# Designing a minibinder against a universal stress protein

A binder at this site has to cover nonpolar side chains while accommodating the histidines, charged groups and exposed backbone that lie among them. Burying a nonpolar surface is generally favorable, but taking water from a polar group is costly unless something replaces it. The target is a universal stress protein from Pseudomonadota, and the binder is a helical protein of 92 residues. All structures and binding effects described here come from computational prediction, and none from laboratory measurement.

Target sequence: MYQLIIAALDGSSNSDKALREAIRIAKFSKASLTLFHIASLRDLAVEGVGLLGTHELHDQAFRDGNRVLEQARKQAVEAGVEQVQIHMAESWDGGADMAELLVRYADSHNADLVVLGTHGRSGIAHLLLGSFAQNLLRRANCPVMVLRSEQSEFGQAE

Starting binder: SLEKALKEVAEELKKAKEFYELRRKQLEKFPEEVKEELKPKFEKAEKLLKEVEEKLKKGEADKEKAKEIASILFQIGFALWNAKNELEAKNQ

A model of the two together, with the target as the first chain:
Amino acid sequence: MYQLIIAALDGSSNSDKALREAIRIAKFSKASLTLFHIASLRDLAVEGVGLLGTHELHDQAFRDGNRVLEQARKQAVEAGVEQVQIHMAESWDGGADMAELLVRYADSHNADLVVLGTHGRSGIAHLLLGSFAQNLLRRANCPVMVLRSEQSEFGQAE
Amino acid sequence: SLEKALKEVAEELKKAKEFYELRRKQLEKFPEEVKEELKPKFEKAEKLLKEVEEKLKKGEADKEKAKEIASILFQIGFALWNAKNELEAKNQ
């Protein structure tokens, strides 16, 4: 079945659901699981500050990504996934660049499945895909599974 | 003013040199394969550090190269973190 599964994570509720499903599939398939996070550095490039001014913001983005990935690794290991890897990429541009980073990683490692949420931290509407998910679906060369968070807001749409 | 810009770039260069040396020391703890993979980034950072320093001696504040140095040093940091985790995963 699957040999290598990548879960794209940002710590959001959609991302948490993607993680749980990726863990289930990895366990069932006895696949390796890579937990993938993209640290967004776009705001640093726009701020136009020097090295000293950007260092703190860069460190915060790195620490946030490390927290997301380490918590996810702990969850995967405790659930019984035998081969867990974490990886952090950096992006200096928007969602198209972020999707390209994941596609290149997936291709270079021969990933069999990429799992992600419909929206990341900035997602507002349940009915629309976020720009990262849209760009990934257009570019991916392997199967992609997109997961939506619980439907609690669905009964409130009317 | 020019004098203020030169002082700012000089201070940034001093910090960049310290950060560069920290990353170089971190790299020494890695296998030769990782050292070879990252060698081009370290060489580029060192070249840019020298170029900014020479420009400062000529009274020029090259803020764009200083930003490029910062970007490369940040990229090195991510690469070292990933390399550490890849090595740890192979030992599972």

At the start, binder helix 1 meets target Gly50 and Leu52, while binder helix 3 runs across a helical face of the target and on to a strand. Each design mutates the incumbent, the best binder so far, and mutations carry forward only when they improve on it.

## Around target Leu51, His55 and Trp92

The first design is Ala16→Tyr, at a helix 1 position with no consistent contact with the target. Predicted affinity declines from that of the starting binder, which stays the incumbent. The tyrosine only grazes target Leu51, although binder Glu12 and Lys67 now also rest against that leucine. These contacts do not explain the decline.

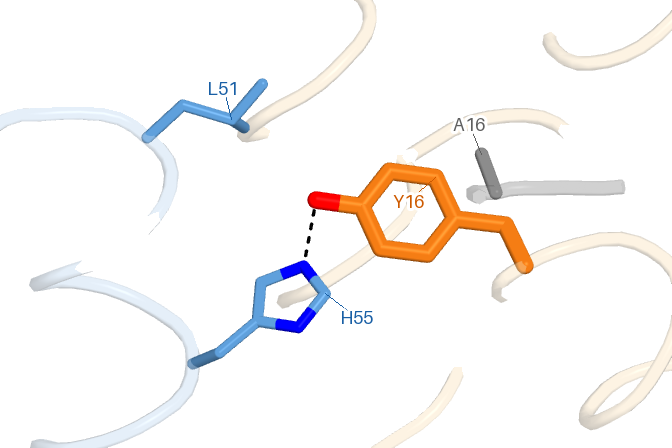
Ala16→Tyr, with the old side chain in gray, the new one in orange, and target Leu51 and His55 in blue. Here and below, any dashes link polar atoms that lie close in one sampled model; only those that persist from model to model count as bonds in the text.

On helix 3, Ser71→Lys replaces a serine that just reaches target Trp92. With this mutation, the binder is predicted to hold the target more tightly, and it becomes the incumbent. The lysine lies against the tryptophan, probably because its long chain of methylenes can cover part of the ring. The gain comes despite the loss of a hydrogen bond from binder Gln92 to the backbone of target Val84.

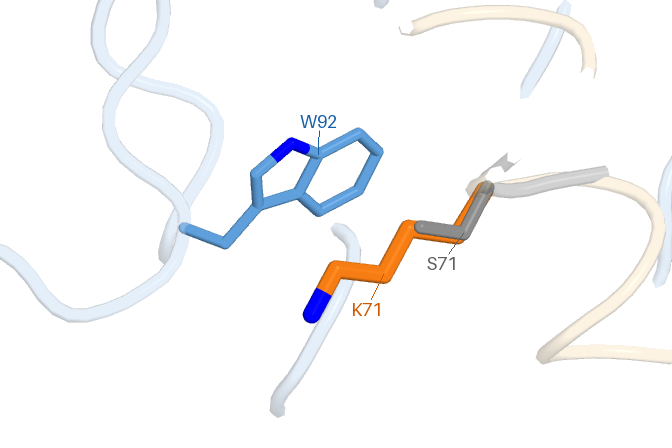
Ser71→Lys beside target Trp92.

Lys71→Val changes that same partner of target Trp92. As a variant of the incumbent, this is a weaker binder in the prediction, so Lys71 stays. Valine still contacts the tryptophan, which suggests that reach or charge matters here beyond simply offering a nonpolar surface.

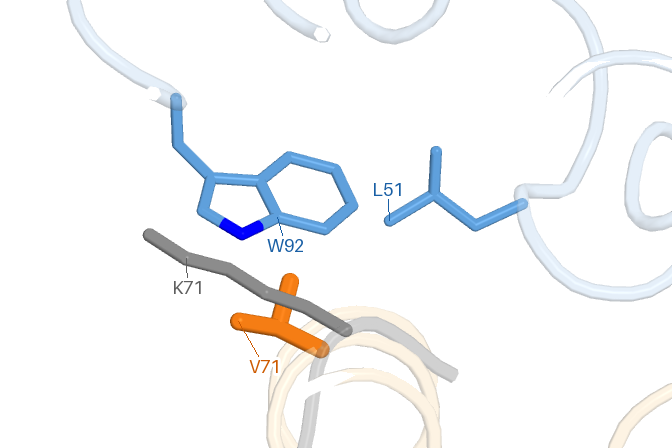
Lys71→Val with target Leu51 and Trp92.

Glu12→His/Phe19→Arg returns to helix 1. The glutamate lies against target Gly50 and Leu51 and hydrogen-bonds to the leucine's backbone, while the phenylalanine has no regular partner on the target. This variant is expected to bind more tightly than the incumbent, and both mutations carry forward.

Binder His12 contacts target Leu51 and His55, hydrogen-bonding to the latter. Binder Arg19 also hydrogen-bonds to target His55 and forms a salt bridge with target Asp59. Nearby, binder Glu8 takes over the backbone bond to target Leu51 and binder Glu11 meets target Leu52, while binder Ala70 and Phe74 let go of target Leu51. Pairing up the target's polar groups plausibly explains the gain, but neither mutation can be credited alone.

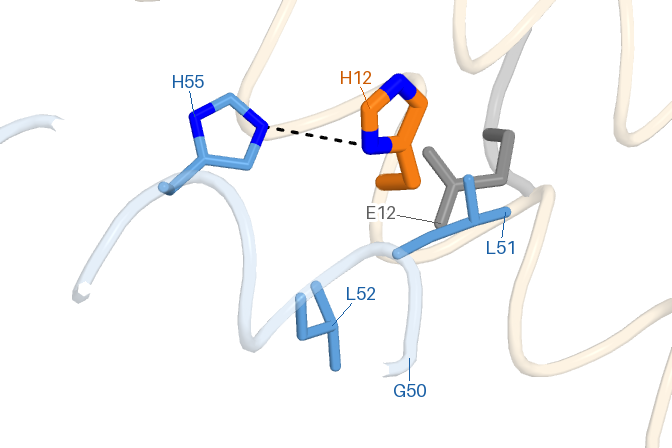
Glu12→His with target Gly50, Leu51, Leu52 and His55.

## The central patch and the helix 1 contacts

Phe78→Trp enlarges a ring that sits among target Ala39, His58, Phe62, Met88 and Glu90. Carrying it, the binder is modelled to bind worse than the incumbent. Tryptophan keeps those neighbors and adds a hydrogen bond to target His58. However, binder Phe74 loses target Leu44, and binder Trp81 loses its hydrogen bond to target Asn66. The larger ring may crowd the binder's own side chains out of position.

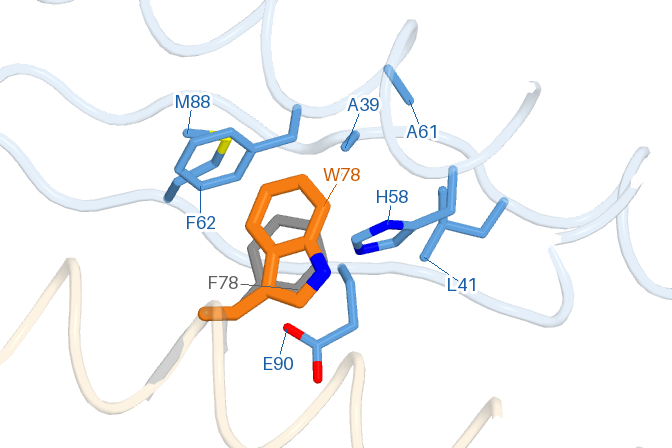
Phe78→Trp among target residues including His58, Phe62, Met88 and Glu90.

His12→Asn puts an amide in place of the ring that touches target Leu51 and His55. The variant is computed to bind the target far less strongly than the incumbent. Asparagine hydrogen-bonds to both target His55 and the backbone of target Leu51, but no longer packs against the histidine. Hydrogen bonds alone apparently cannot replace the ring's close fit.

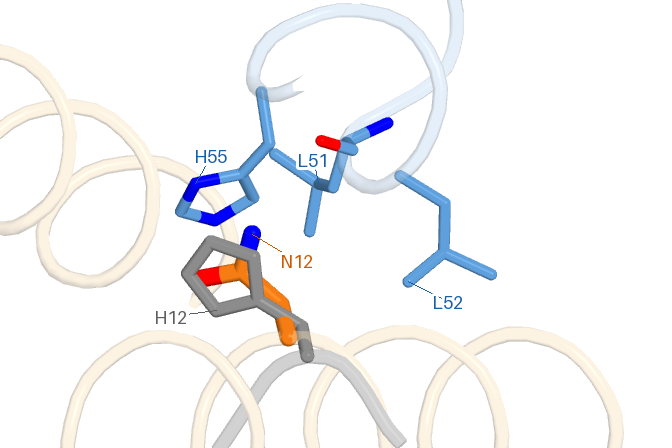
His12→Asn with target Leu51, Leu52 and His55.

Glu8→Pro/Ala89→Ile alters both ends of the interface. The glutamate contacts target Leu51 and bonds to its backbone, and the alanine rests on target Gln85. Predicted affinity falls far below the incumbent's. Proline loses the bond and only brushes the leucine, while isoleucine keeps the alanine's contact. The bond from binder Gln92 to target Val84, present again in the incumbent, also disappears. Proline lacks a backbone NH and may distort helix 1, though either mutation could contribute.

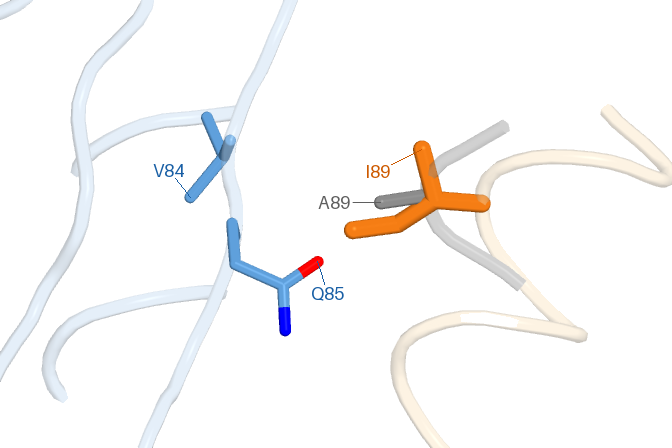
Ala89→Ile beside target Val84 and Gln85.

## Along the target strand

Asn82→His replaces a side chain that lies against target His87 and hydrogen-bonds to the backbone of target Met88. With histidine here, the binder is predicted to bind far less tightly. The complex cannot be modelled with confidence, so there are no new contacts to interpret. One possibility is that the ring cannot fit where the compact amide meets the strand.

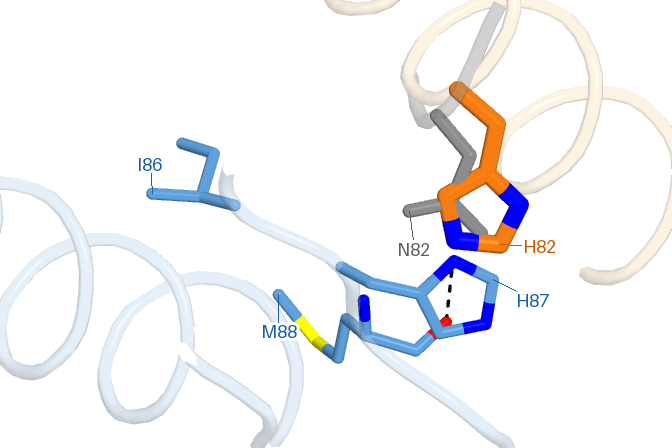
Asn82→His with target Ile86, His87 and Met88.

Ala89→Glu/Gln92→Phe changes the alanine resting on target Gln85 and the glutamine bonded to the backbone of target Val84. The result is expected to be a weaker binder than the incumbent. Glutamate only skims target Gln83, Val84 and Gln85, and phenylalanine finds no lasting contact. Binder Phe74 also loses target Leu44. Looser attachment to the strand is a likely cause, though the mutations' effects cannot be separated.

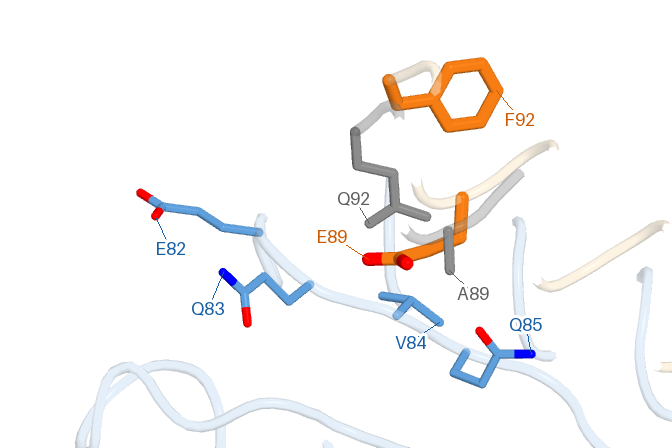
Ala89→Glu/Gln92→Phe with target Glu82, Gln83, Val84 and Gln85.

Asn85→Val places a nonpolar side chain where asparagine contacts target Ile86. In the model, this variant binds less tightly than the incumbent. Valine keeps the contact, but binder Trp81 no longer packs against target Asn66, nor binder Ala89 against target Gln85. Branching close to the backbone may shift how this stretch of helix sits.

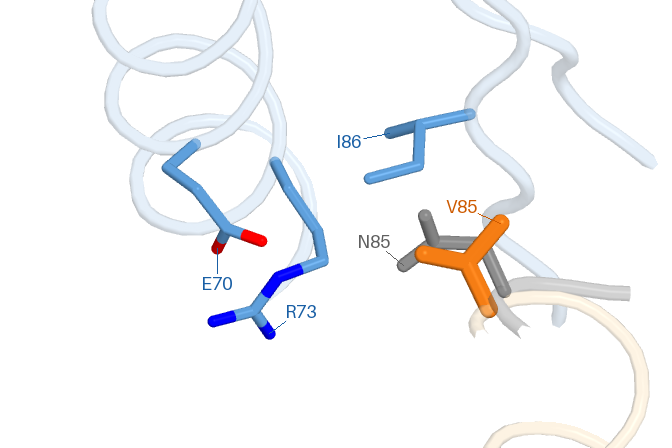
Asn85→Val with target Glu70, Arg73 and Ile86.

## The flanks of the interface

In His12→Phe/Gln75→Val, the outgoing histidine contacts target Leu51 and hydrogen-bonds to target His55, and the glutamine lightly touches target Glu90 and Trp92. Carrying the pair, the binder is predicted to bind worse than the incumbent. Phenylalanine packs against both of the histidine's partners without the hydrogen bond, and valine stays as peripheral as the glutamine. Binder Arg19 gains some packing, while binder Lys15 and Phe74 lose some. Together with His12→Asn, this suggests that binder position 12 benefits from both a ring and a polar group, although the valine may share responsibility.

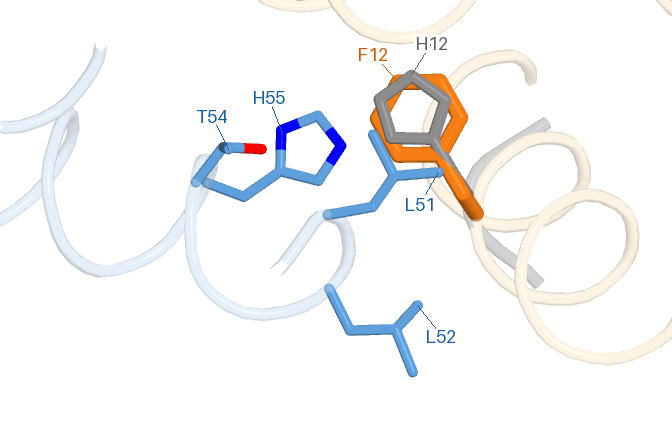
His12→Phe with target Leu51, Leu52, Thr54 and His55.

Asn82→Ser/Ala89→Tyr shortens the partner of target His87 and Met88 and enlarges the partner of target Gln85. Computed binding is far weaker than the incumbent's. Tyrosine spreads over target Gln83, Val84 and Gln85, but serine makes no stable contact, and packing shifts around binder Lys67, Phe74 and Phe78. Loss of the asparagine's backbone bond is a plausible cause, consistent with Asn82→His, but this design does not isolate it.

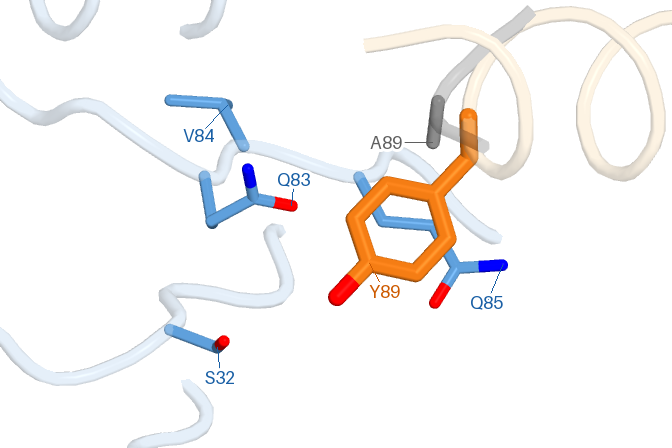
Ala89→Tyr with target Ser32, Gln83, Val84 and Gln85.

## Where helix 3 meets target Phe62 and Ile86

Glu11→Asp/Phe78→Trp shortens a side chain touching target Leu52 and again enlarges the ring beside target His58, Phe62 and Met88. Predicted affinity declines from the incumbent's. Aspartate keeps the leucine contact, and tryptophan again bonds to target His58, with the same losses at binder Phe74 and Trp81. The aspartate seems not to offset the larger ring's cost.

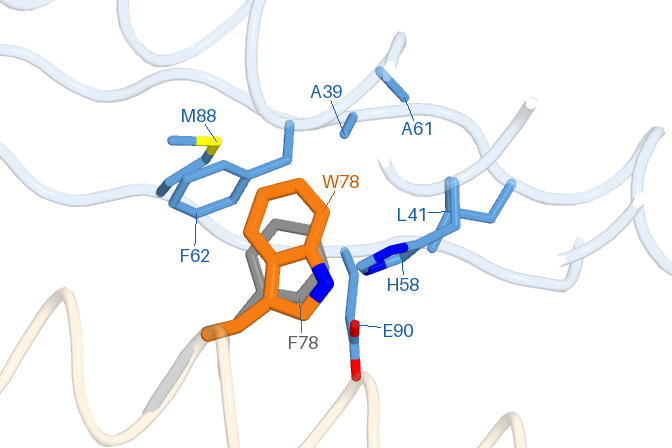
Phe78→Trp in the paired design, with target residues including Ala39, His58, Phe62 and Met88.

Asn85→Asp gives the neighbor of target Ile86 a negative charge with little change in shape. With it, the binder is expected to bind far less tightly. Yet aspartate gains a salt bridge to target Arg73 and a hydrogen bond to the backbone of target Ile86. Elsewhere, binder Lys15, Phe74 and Gln92 lose their respective links to target Leu52, Leu44 and Val84. The cost of partly burying a charge, or a shift in the helix, may outweigh the new bonds.

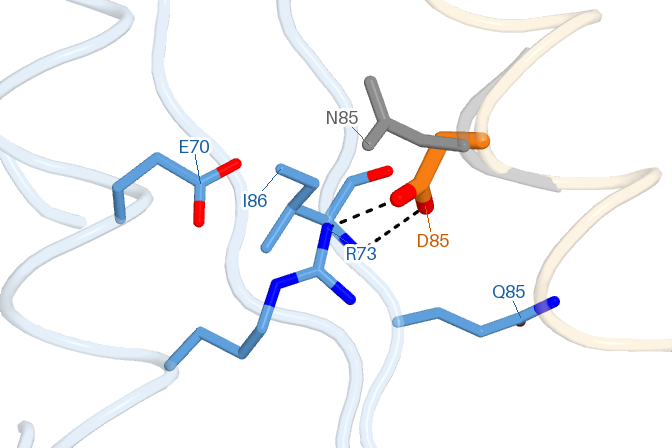
Asn85→Asp with target Glu70, Arg73, Gln85 and Ile86.

Trp81→Met replaces a ring system that spans target Phe62, Asn66, Leu69, Ile86, His87 and Met88 and hydrogen-bonds to the asparagine. This variant is modelled as a far weaker binder than the incumbent. Methionine reaches only target Phe62 and Met88. A thin, flexible chain probably cannot bridge the target's helix and strand as the broad indole does.

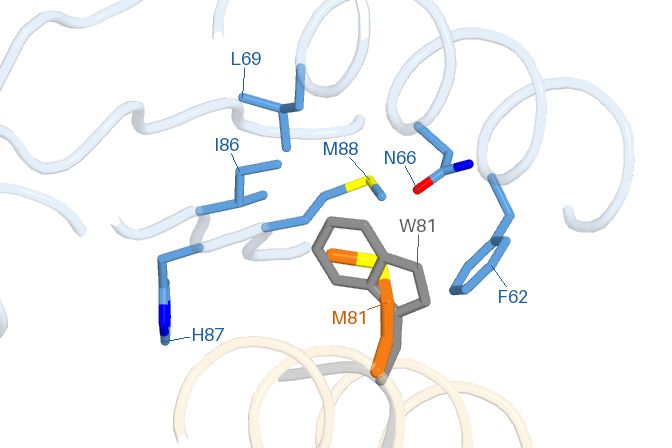
Trp81→Met with target Phe62, Asn66, Leu69, Ile86, His87 and Met88.

Phe78→Val removes the ring lying among target Ala39, His58, Phe62, Met88 and Glu90. The variant is predicted to bind more tightly than the incumbent, and replaces it. Valine touches only target Met88 and Glu90. Meanwhile, binder Phe74 trades target Leu44, Thr54 and His55 for target Leu41 and Phe62, and binder Arg19 settles against target His55. The smaller residue may let the neighboring ring seat better, a reading that also fits the decline with tryptophan.

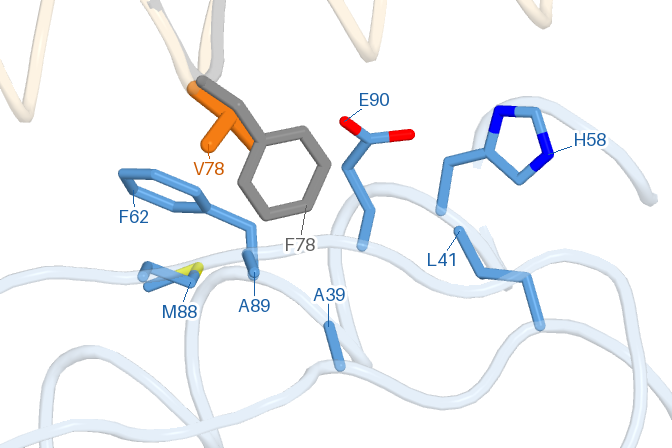
Phe78→Val among target residues including Leu41, His58, Phe62, Met88 and Glu90.

## The whole interface

The best design overall carries Glu12→His/Phe19→Arg/Ser71→Lys/Phe78→Val. It is predicted to bind far better than the start, and its interface is modelled with confidence.

Final binder: SLEKALKEVAEHLKKAKERYELRRKQLEKFPEEVKEELKPKFEKAEKLLKEVEEKLKKGEADKEKAKEIAKILFQIGVALWNAKNELEAKNQ

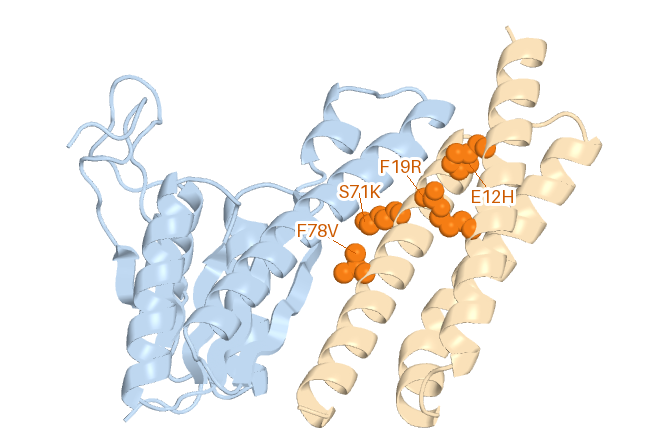
The final complex, with the target in pale blue, the binder in pale orange, and side chains that differ from the start as orange spheres.

On binder helix 3, the predictions favor a broad Trp81 bridging the target's helix and strand, and a compact Asn82 bonding to the strand's backbone. They prefer a small nonpolar residue at binder position 78 beside the aromatic Phe74, a neutral asparagine at 85, and a long lysine at 71 against target Trp92.

On binder helix 1, they favor a hydrogen-bonding ring, His12, against target His55, accompanied by Arg19 reaching target Asp59. The backbone bonds made by binder Glu8 and Gln92 may also be worth keeping, though both residues were changed only in paired mutations.

The predictions disfavor extra bulk at binder position 78, valine at 71 or 85, a negative charge at 85, the tested replacements of His12, Trp81 and Asn82, and probably proline in helix 1. Added contacts often accompany weaker predicted binding here, so each mutation is best judged by what happens across the whole interface.